Mutating a minibinder against a Micromonosporaceae nitroreductase domain-containing protein

The target was a nitroreductase domain-containing protein from Micromonosporaceae.

Target sequence, possibly a single domain: MADLTPLLAYRWSPRAFDPSAELTPEESASLLEAARWAPSAENGQPWRFALGHRDDETWKRILISLPVDDQIWIRHAATLVVGAHTGLDTERAAYDLGQAVAHLTVQATALGLHVHQLTRFDRAGLSTELDLPGGVRPLVVAAVGRLGDPFALPAELRARETGLRHRRPVADLLLR

Starting binder sequence: MKEIDPEELYEKFPETVDKLFEKFGVNEIDFAVLNSKTKSQDVYHFMSGRKIFILFVKGDEVRVALLEDGVLEIVEL

Backbone model:
């Protein structure tokens, strides 16, 4: 039986966020610090972030760029984090950004927060809404908050919350 | 989140823990956490082997979910 550190075992992607909870400035800074220390090719650090806190202007601009079906539950998250990448080697930059967002996600778990990452959204619309410079490419929106009550989710979302998480056996992950 | 003594968790929710032990065939709390306290609820979890039991506490009401191997299950007690 393989050992797994408790933070990784407990990390999961809820759709139920507590609408009464907010992130402190210290918590937000801690998440970004974790992302900042991710490894990157040649120390290029191609990640760029925008944070919207519930009901502020940035948050509203991020939210409208998400699929309508996701807006229903994401509005209860405390903070929305846009992860974007820069640089000429787009594929490598996206890989590096993924590491930074994974660091951020594990750090959130350590703080008693939870993260749900979304990669399907209107990227061009989000770039326009946030007036992003050319060459800055949004890739992920991370909804961050404290765990809400999954029993209070609408029936459709509650079914999705309880039925979607499977892990392939380790043998299936090996190419040889 | 704040690690707490397994005995402290048991003392707060003895009936819930006993029912979970019986229902799932487990007999100890390996690790316990106060995950969060908010205006809406307090959230605790504890580990027993590979099972993570998440307790959603609202006043006297305790509801439970099981997280195991990446799968979340609502637990009826």
């Amino acid at each position: 039986m393989a050992d797994l550190t408790p933070l990784l075992a407990y990390r999961w992607s809820p759709r139920a966020f507590d609408p009464s909870a907010e992130l402190t400035p210290e918590e937000s800074a801690s998440l970004l610090e974790a992302a900042r220390w991710a490894p990157s090719a040649e120390n290029g650090q191609p990640w760029r972030f925008a944070l919207g806190h519930r009901d502020d202007e940035t948050w509203k601009r991020i939210l409208i760029s998400l699929p309508v079906d996701d807006q229903i539950w994401i509005r209860h998250a405390a903070t929305l984090v846009v992860g974007a990448h820069t640089g000429l080697d787009t594929e490598r930059a996206a890989y590096d950004l993924g590491q930074a967002v994974a660091h951020l996600t594990v750090q959130a778990t350590a703080l008693g927060l939870h993260v749900h990452q979304l990669t399907r959204f209107d990227r061009a619309g989000l770039s326009t809404e946030l007036d992003l410079p050319g060459g800055v490419r949004p890739l992920v929106v991370a909804a961050v908050g404290r765990l809400g009550d999954p029993f209070a989710l609408p029936a459709e979302l509650r079914a999705r919350e309880t039925g979607l998480r499977h892990r392939r056996p380790v043998a299936d992950l090996l190419l040889r | 989140m704040k690690e707490i003594d397994p005995e402290e968790l048991y003392e707060k929710f003895p009936e819930t823990v006993d029912k979970l032990f019986e229902k799932f065939g487990v007999n100890e709390i390996d690790f316990a956490v106060l995950n969060s306290k908010t205006k809406s609820q307090d959230v605790y979890h504890f580990m027993s082997g590979r099972k993570i039991f998440i307790l959603f506490v609202k006043g006297d009401e305790v509801r439970v979910a099981l997280l195991e191997d990446g799968v979340l299950e609502i637990v009826e007690l």

All structures and binding effects below, however believable, were computed rather than measured.

The first design carried the binder mutation His45Tyr and was predicted to improve binding. On the second strand, histidine had packed against target Tyr10 and hydrogen-bonded to it. Tyrosine kept the packing but bonded to target Trp12 and His114, probably because its hydroxyl reached farther. Binder Phe31 also gained contacts with target Pro6 and Tyr10, while binder Met1 and Asn35 each lost a hydrogen bond. This design became the baseline for further mutations.

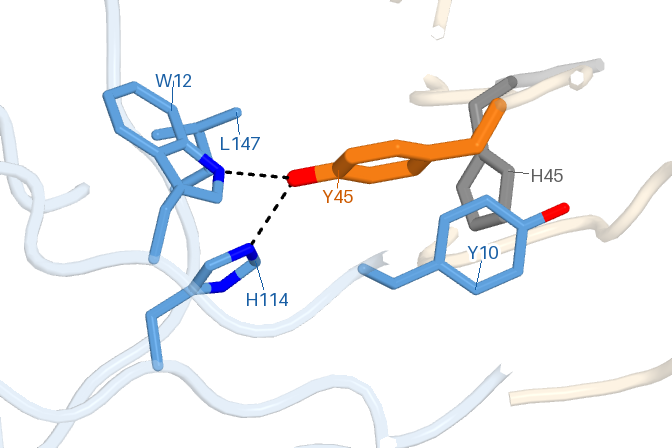
His45Tyr near target Tyr10, Trp12 and His114, with the old side chain gray, the new one orange and target residues blue. In every panel, a dashed line is a polar contact in that particular model; only those that persist from model to model count as bonds in the text.

Met1Leu/Ile54Met gave a poorer predicted binder than the baseline. At the binder's N-terminus, leucine retained a backbone hydrogen bond to target Ala110, but its packing moved from target Leu7 and Tyr10 to Thr109 and Ala110. Position 54, on the third strand, still rested against target Trp12. Neither mutation could be blamed separately.

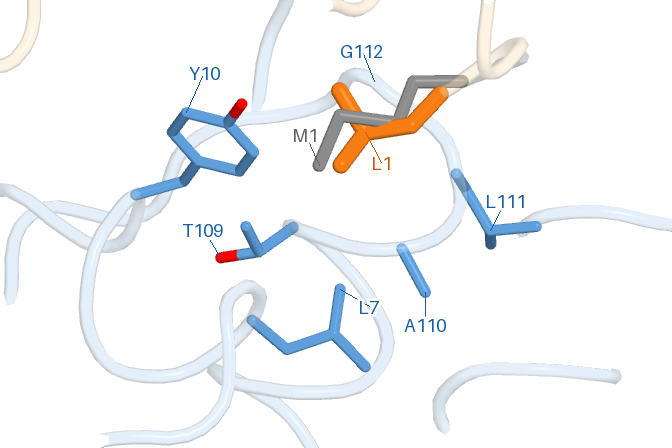
Met1Leu beside target Leu7, Tyr10, Thr109 and Ala110.

Met1Val/Gly70Ala was also predicted to impair binding. Valine stayed with target Ala110 but no longer reached Leu7 or Tyr10, as might be expected of a shorter side chain. Binder loop position 70 only grazed the target near Arg165 before and after, though a cost from replacing flexible glycine remained possible.

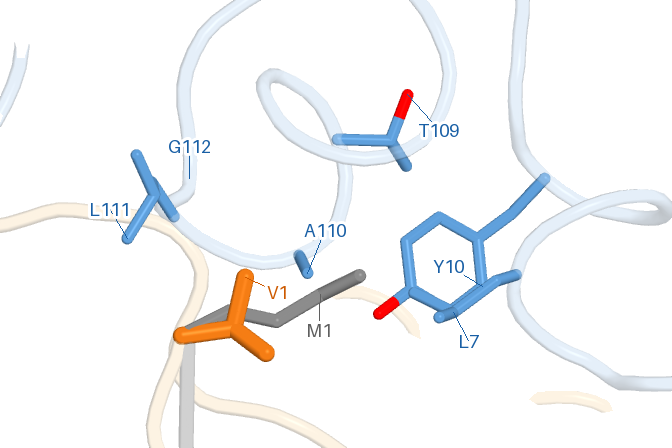
Met1Val with target Leu7, Tyr10 and Ala110.

With Phe46His, the design was a far poorer predicted binder. This second-strand phenylalanine had only brushed target Tyr10, and histidine made no consistent contact. Binder Phe31 lost its backbone hydrogen bond to that tyrosine, but the contacts hardly explained so large an effect. Phenylalanine may have supported the binder's own fold.

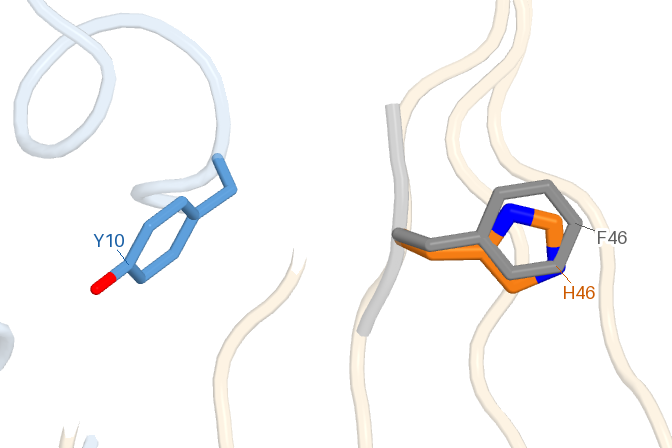
Phe46His next to target Tyr10.

Phe31Gln/Val33Ile, both on the first strand, was predicted to improve binding. Phenylalanine had lain against target Pro6 and Tyr10, with a backbone hydrogen bond to the latter. Glutamine gave up the proline but both packed against and bonded to the tyrosine, whose ring and hydroxyl plausibly suit a flexible amide. Isoleucine kept valine's contact with the same residue, and binder Asn35 gained a hydrogen bond to the backbone of target Gly112. The pair entered the baseline with their separate contributions unknown.

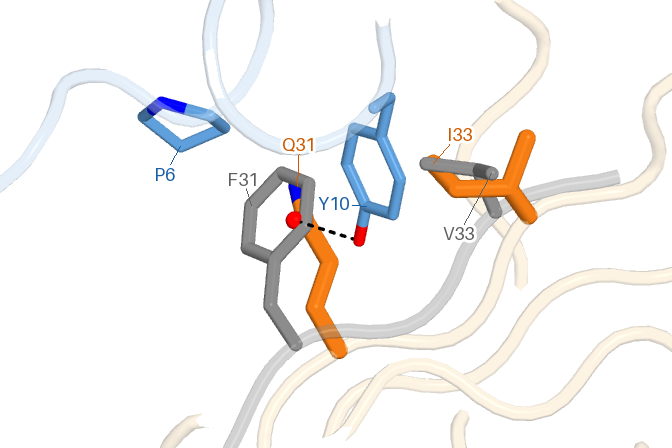
Phe31Gln/Val33Ile alongside target Pro6 and Tyr10.

Gln41Glu/Leu72Gln was predicted to impair binding severely. In the baseline, second-strand Gln41 hydrogen-bonded to the backbone of target Leu147 and Gly148, and fifth-strand Leu72 leaned on target Trp12. The mutant could not be placed reliably, so its contacts were unknown. Glutamate cannot donate hydrogen bonds as glutamine does, and position 72 became polar; either change could have mattered.

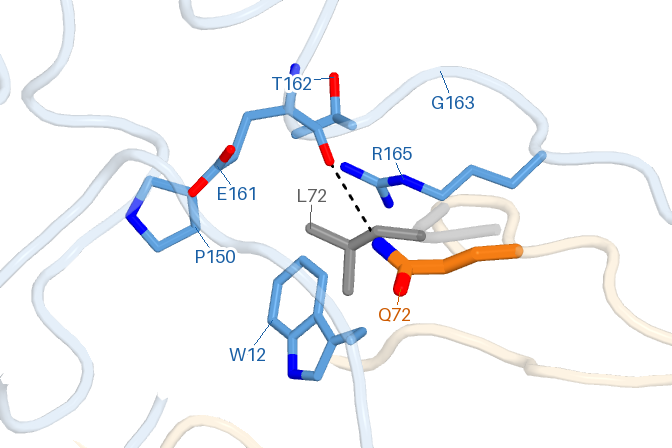
Leu72Gln near target Trp12, Glu161 and Thr162.

The loop mutation Lys39Thr produced a much poorer predicted binder. Lysine had scarcely met target Ser20, whereas threonine hydrogen-bonded to it. However, neighbouring binder Ser40 lost its bond to target Asp18, and binder Met1 lost its packing against target Ala110. The new bond may have come at the expense of a better loop arrangement.

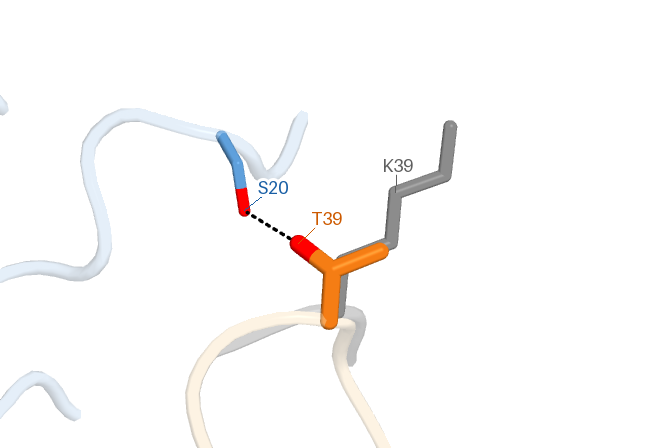
Lys39Thr beside target Ser20.

Asn35Glu, on the first strand, was predicted to impair binding greatly. Glutamate still touched target Gly112, but traded asparagine's hydrogen bond to that backbone for packing and a bond with target His114. Binder Met1 lost its packing with target Tyr10 and Ala110, and binder Thr38 its bond to target Asp18, suggesting that the longer, charged side chain unsettled the wider interface.

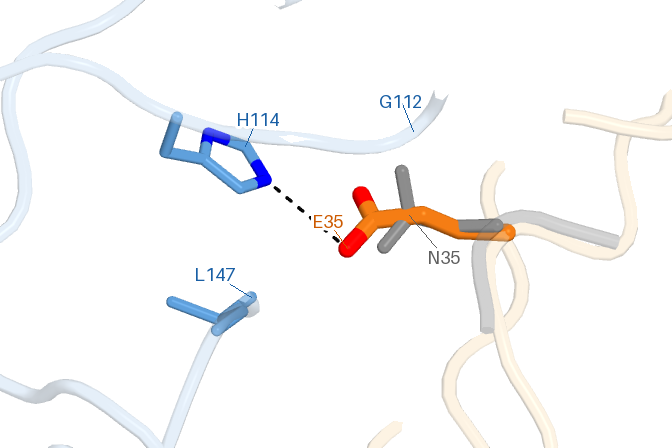
Asn35Glu with target Gly112, His114 and Leu147.

Ile54Leu/Asp69Arg made a poorer predicted binder. Leucine preserved isoleucine's contact with target Trp12. In a binder loop, aspartate had skimmed target Arg167, while arginine lightly approached target Met1, Arg165 and Arg167. Placing a positive charge near those arginines may have been unfavorable, although the contacts did not settle the cause.

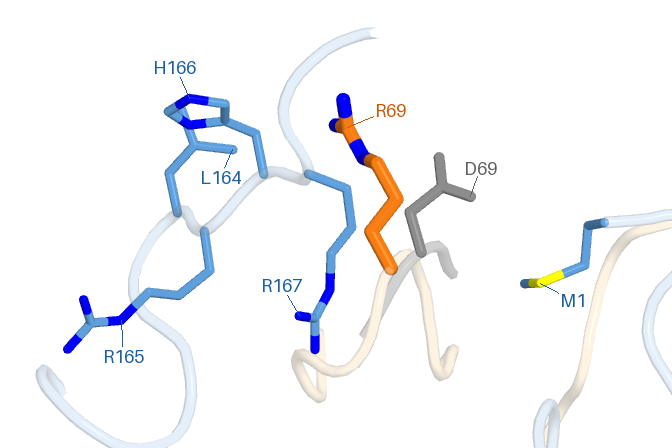
Asp69Arg near target Met1, Arg165 and Arg167.

The combination Met1Leu/Leu72Lys was predicted to impair binding. This time leucine at position 1 kept target Leu7 and Tyr10 and exchanged Ala110 packing for Pro6, so leucine was not simply too short. Lysine at position 72 gave up target Trp12 and only grazed Thr162. Nearby binder Val71 and Ile74 lost target Arg165 and Thr162, respectively, making looser fifth-strand packing a plausible contributor.

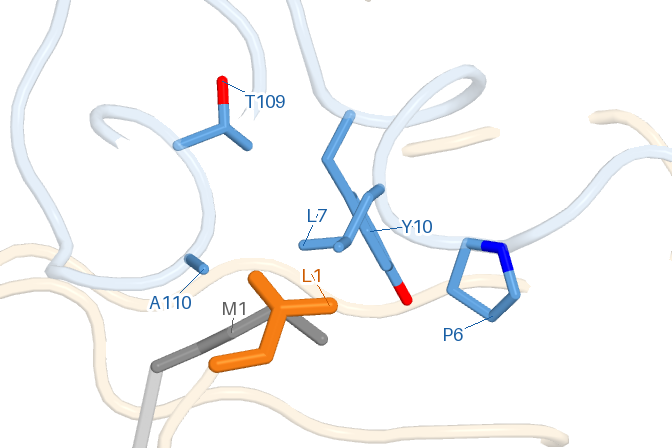
Met1Leu among target Pro6, Leu7, Tyr10 and Ala110.

Met1Thr alone yielded a far poorer predicted binder. Threonine still touched target Ala110, but lost the backbone hydrogen bond to it and the packing against target Leu7 and Tyr10. Binder Thr38 and Ser40 also lost contacts with target Asp18. A small polar residue apparently could not replace methionine's long hydrophobic side chain on this helical surface.

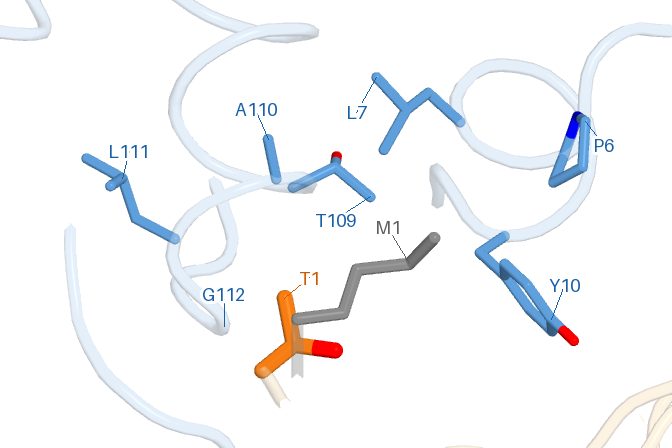
Met1Thr beside target Leu7, Tyr10 and Ala110.

Phe56Leu/Leu72His was predicted to impair binding. On the third strand, leucine kept target Leu147 and Pro150 but lost Phe151, removing a contact between aromatic residues. Histidine at position 72 maintained packing with target Trp12 and added a hydrogen bond to the backbone of target Glu161. The lost aromatic contact may have outweighed that bond, or histidine may have carried its own cost.

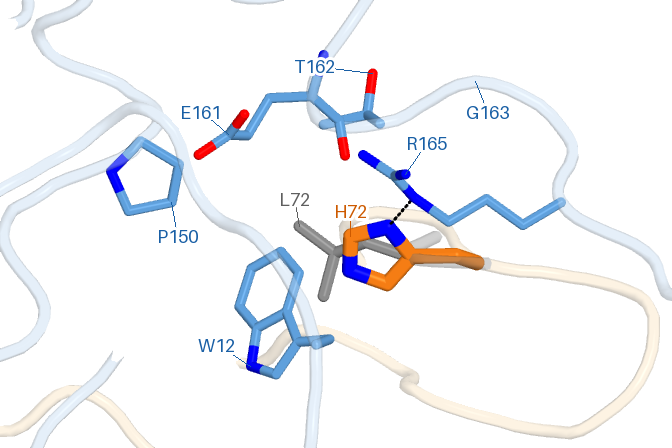
Leu72His with target Trp12 and Glu161.

The design bearing Ile33Val/Ile52Trp was a much poorer predicted binder. Valine made only marginal contact with target Tyr10, while third-strand tryptophan kept that tyrosine but lost target Ala9. Binder Gln31 and Met47 also let go of the tyrosine, although binder Asn35 gained a bond to it. Because valine had packed there in earlier designs, crowding by the bulky tryptophan was a reasonable but untested explanation.

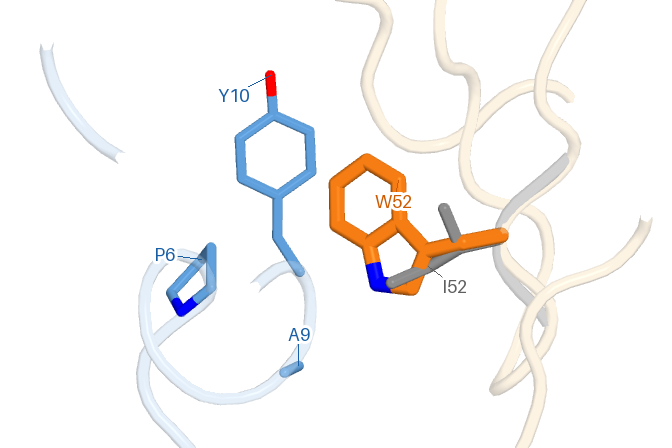
Ile52Trp near target Pro6, Ala9 and Tyr10.

Lys39Leu/Val64Ile was predicted to impair binding sharply. Position 39 went from brushing target Ser20 to making a backbone hydrogen bond with target Asp18, but binder Thr38 lost its packing and Ser40 its bond with that aspartate. Fourth-strand position 64 remained at the fringe of target Phe151. The resemblance to Lys39Thr suggested that lysine helped to maintain the loop's arrangement.

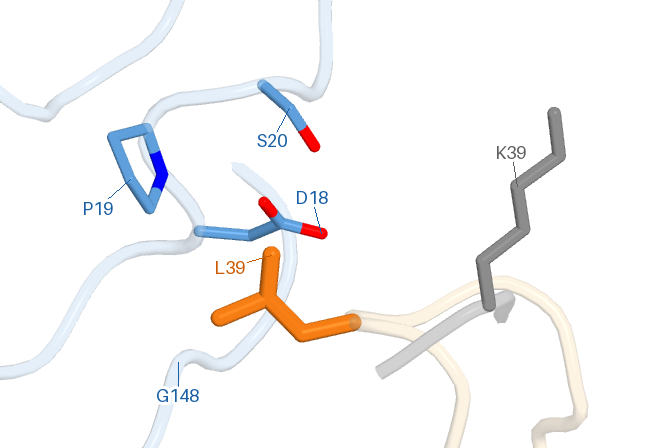
Lys39Leu near target Asp18 and Ser20, with the old binder overlaid on the new pose.

Gln41Thr resulted in a poorer predicted binder. Glutamine's hydrogen bonds to the backbone of target Leu147 and Gly148 disappeared, leaving only a faint contact with target Asp18. Threonine can form hydrogen bonds too, but was probably too short to span this gap.

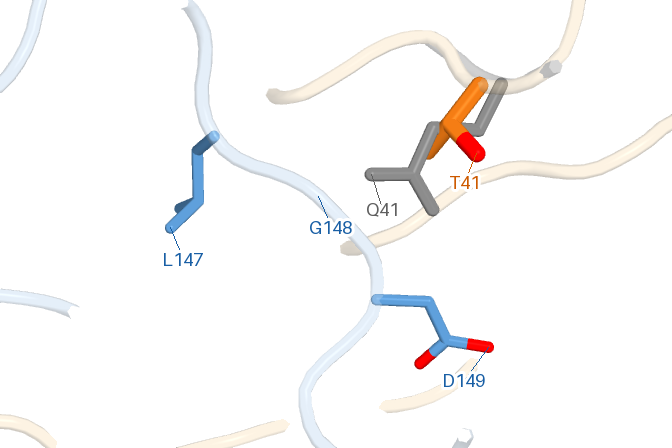
Gln41Thr beside target Leu147, Gly148 and Asp149.

The fourth-strand charge reversal Arg63Asp was predicted to impair binding. Both side chains lay against target Phe151, so that contact did not explain the outcome. Aspartate may have been repelled by target Asp149, with which arginine had formed a salt bridge in an earlier baseline. Binder Asn35 also lost its bond to target Gly112.

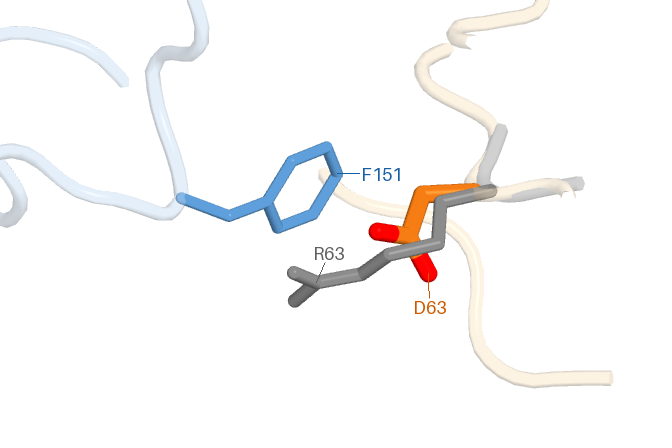
Arg63Asp next to target Phe151.

Arg50Lys/Ile74Leu gave a better predicted binder. At loop position 50, lysine touched target Met1 as arginine had. On the fifth strand, leucine retained isoleucine's contacts with target Phe151 and Thr162 and added Pro150 and Arg158. Branching farther from the backbone may have fitted this patch better, although neither mutation was tested alone. Both were kept.

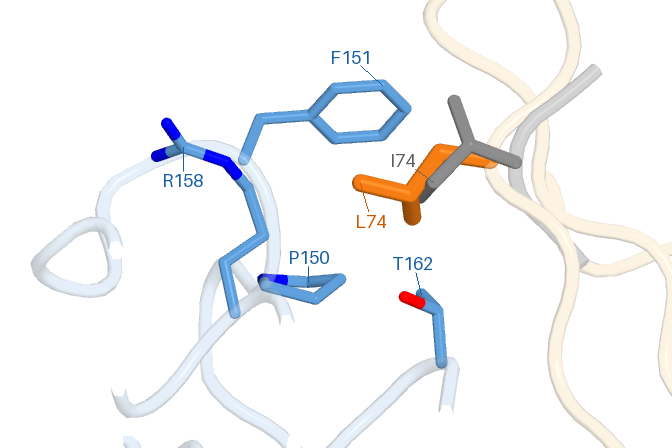
Ile74Leu among target Pro150, Phe151, Arg158 and Thr162.

The best design overall combined Phe31Gln/Val33Ile/His45Tyr/Arg50Lys/Ile74Leu. It was a far better predicted binder than the starting sequence, with a confidently modelled interface.

Final binder sequence: MKEIDPEELYEKFPETVDKLFEKFGVNEIDQAILNSKTKSQDVYYFMSGKKIFILFVKGDEVRVALLEDGVLELVEL

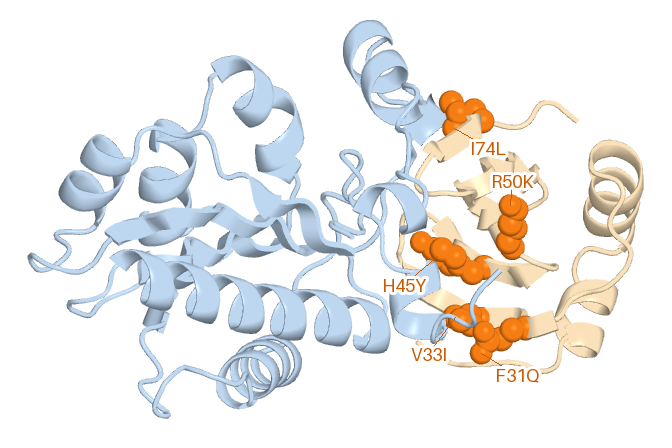
The whole final complex, with the target pale blue, the binder pale orange and side chains that differ from the start as orange spheres.

Taken together, the predictions favored a binder that surrounded target Tyr10 and Trp12 with hydrophobic side chains and well-placed hydrogen bonds. Binder Met1, Gln31, Ile33, Met47 and Ile52 met the tyrosine, while binder Ile54, Leu67 and Leu72 covered the tryptophan. Binder Tyr45, the only mutation shown to help on its own, linked both to target His114. Around target Pro150 and Phe151, the favored binder offered aromatic Phe56 and aliphatic Leu74, with positively charged Lys58 and Arg63 nearby.

For polar contacts, the predictions favored neutral amides at binder positions 35 and 41, and hydroxyl-bearing Thr38 and Ser40 against target Asp18, with lysine retained between them. They argued against replacing binder Met1 and, less certainly because the mutations were paired, against polar residues at position 72, extra bulk at 52 or a smaller side chain at 56. They also disfavored the changes to binder Lys39 and Phe46, although these residues hardly touched the target, and new hydrogen bonds gained at the cost of those already holding target Asp18.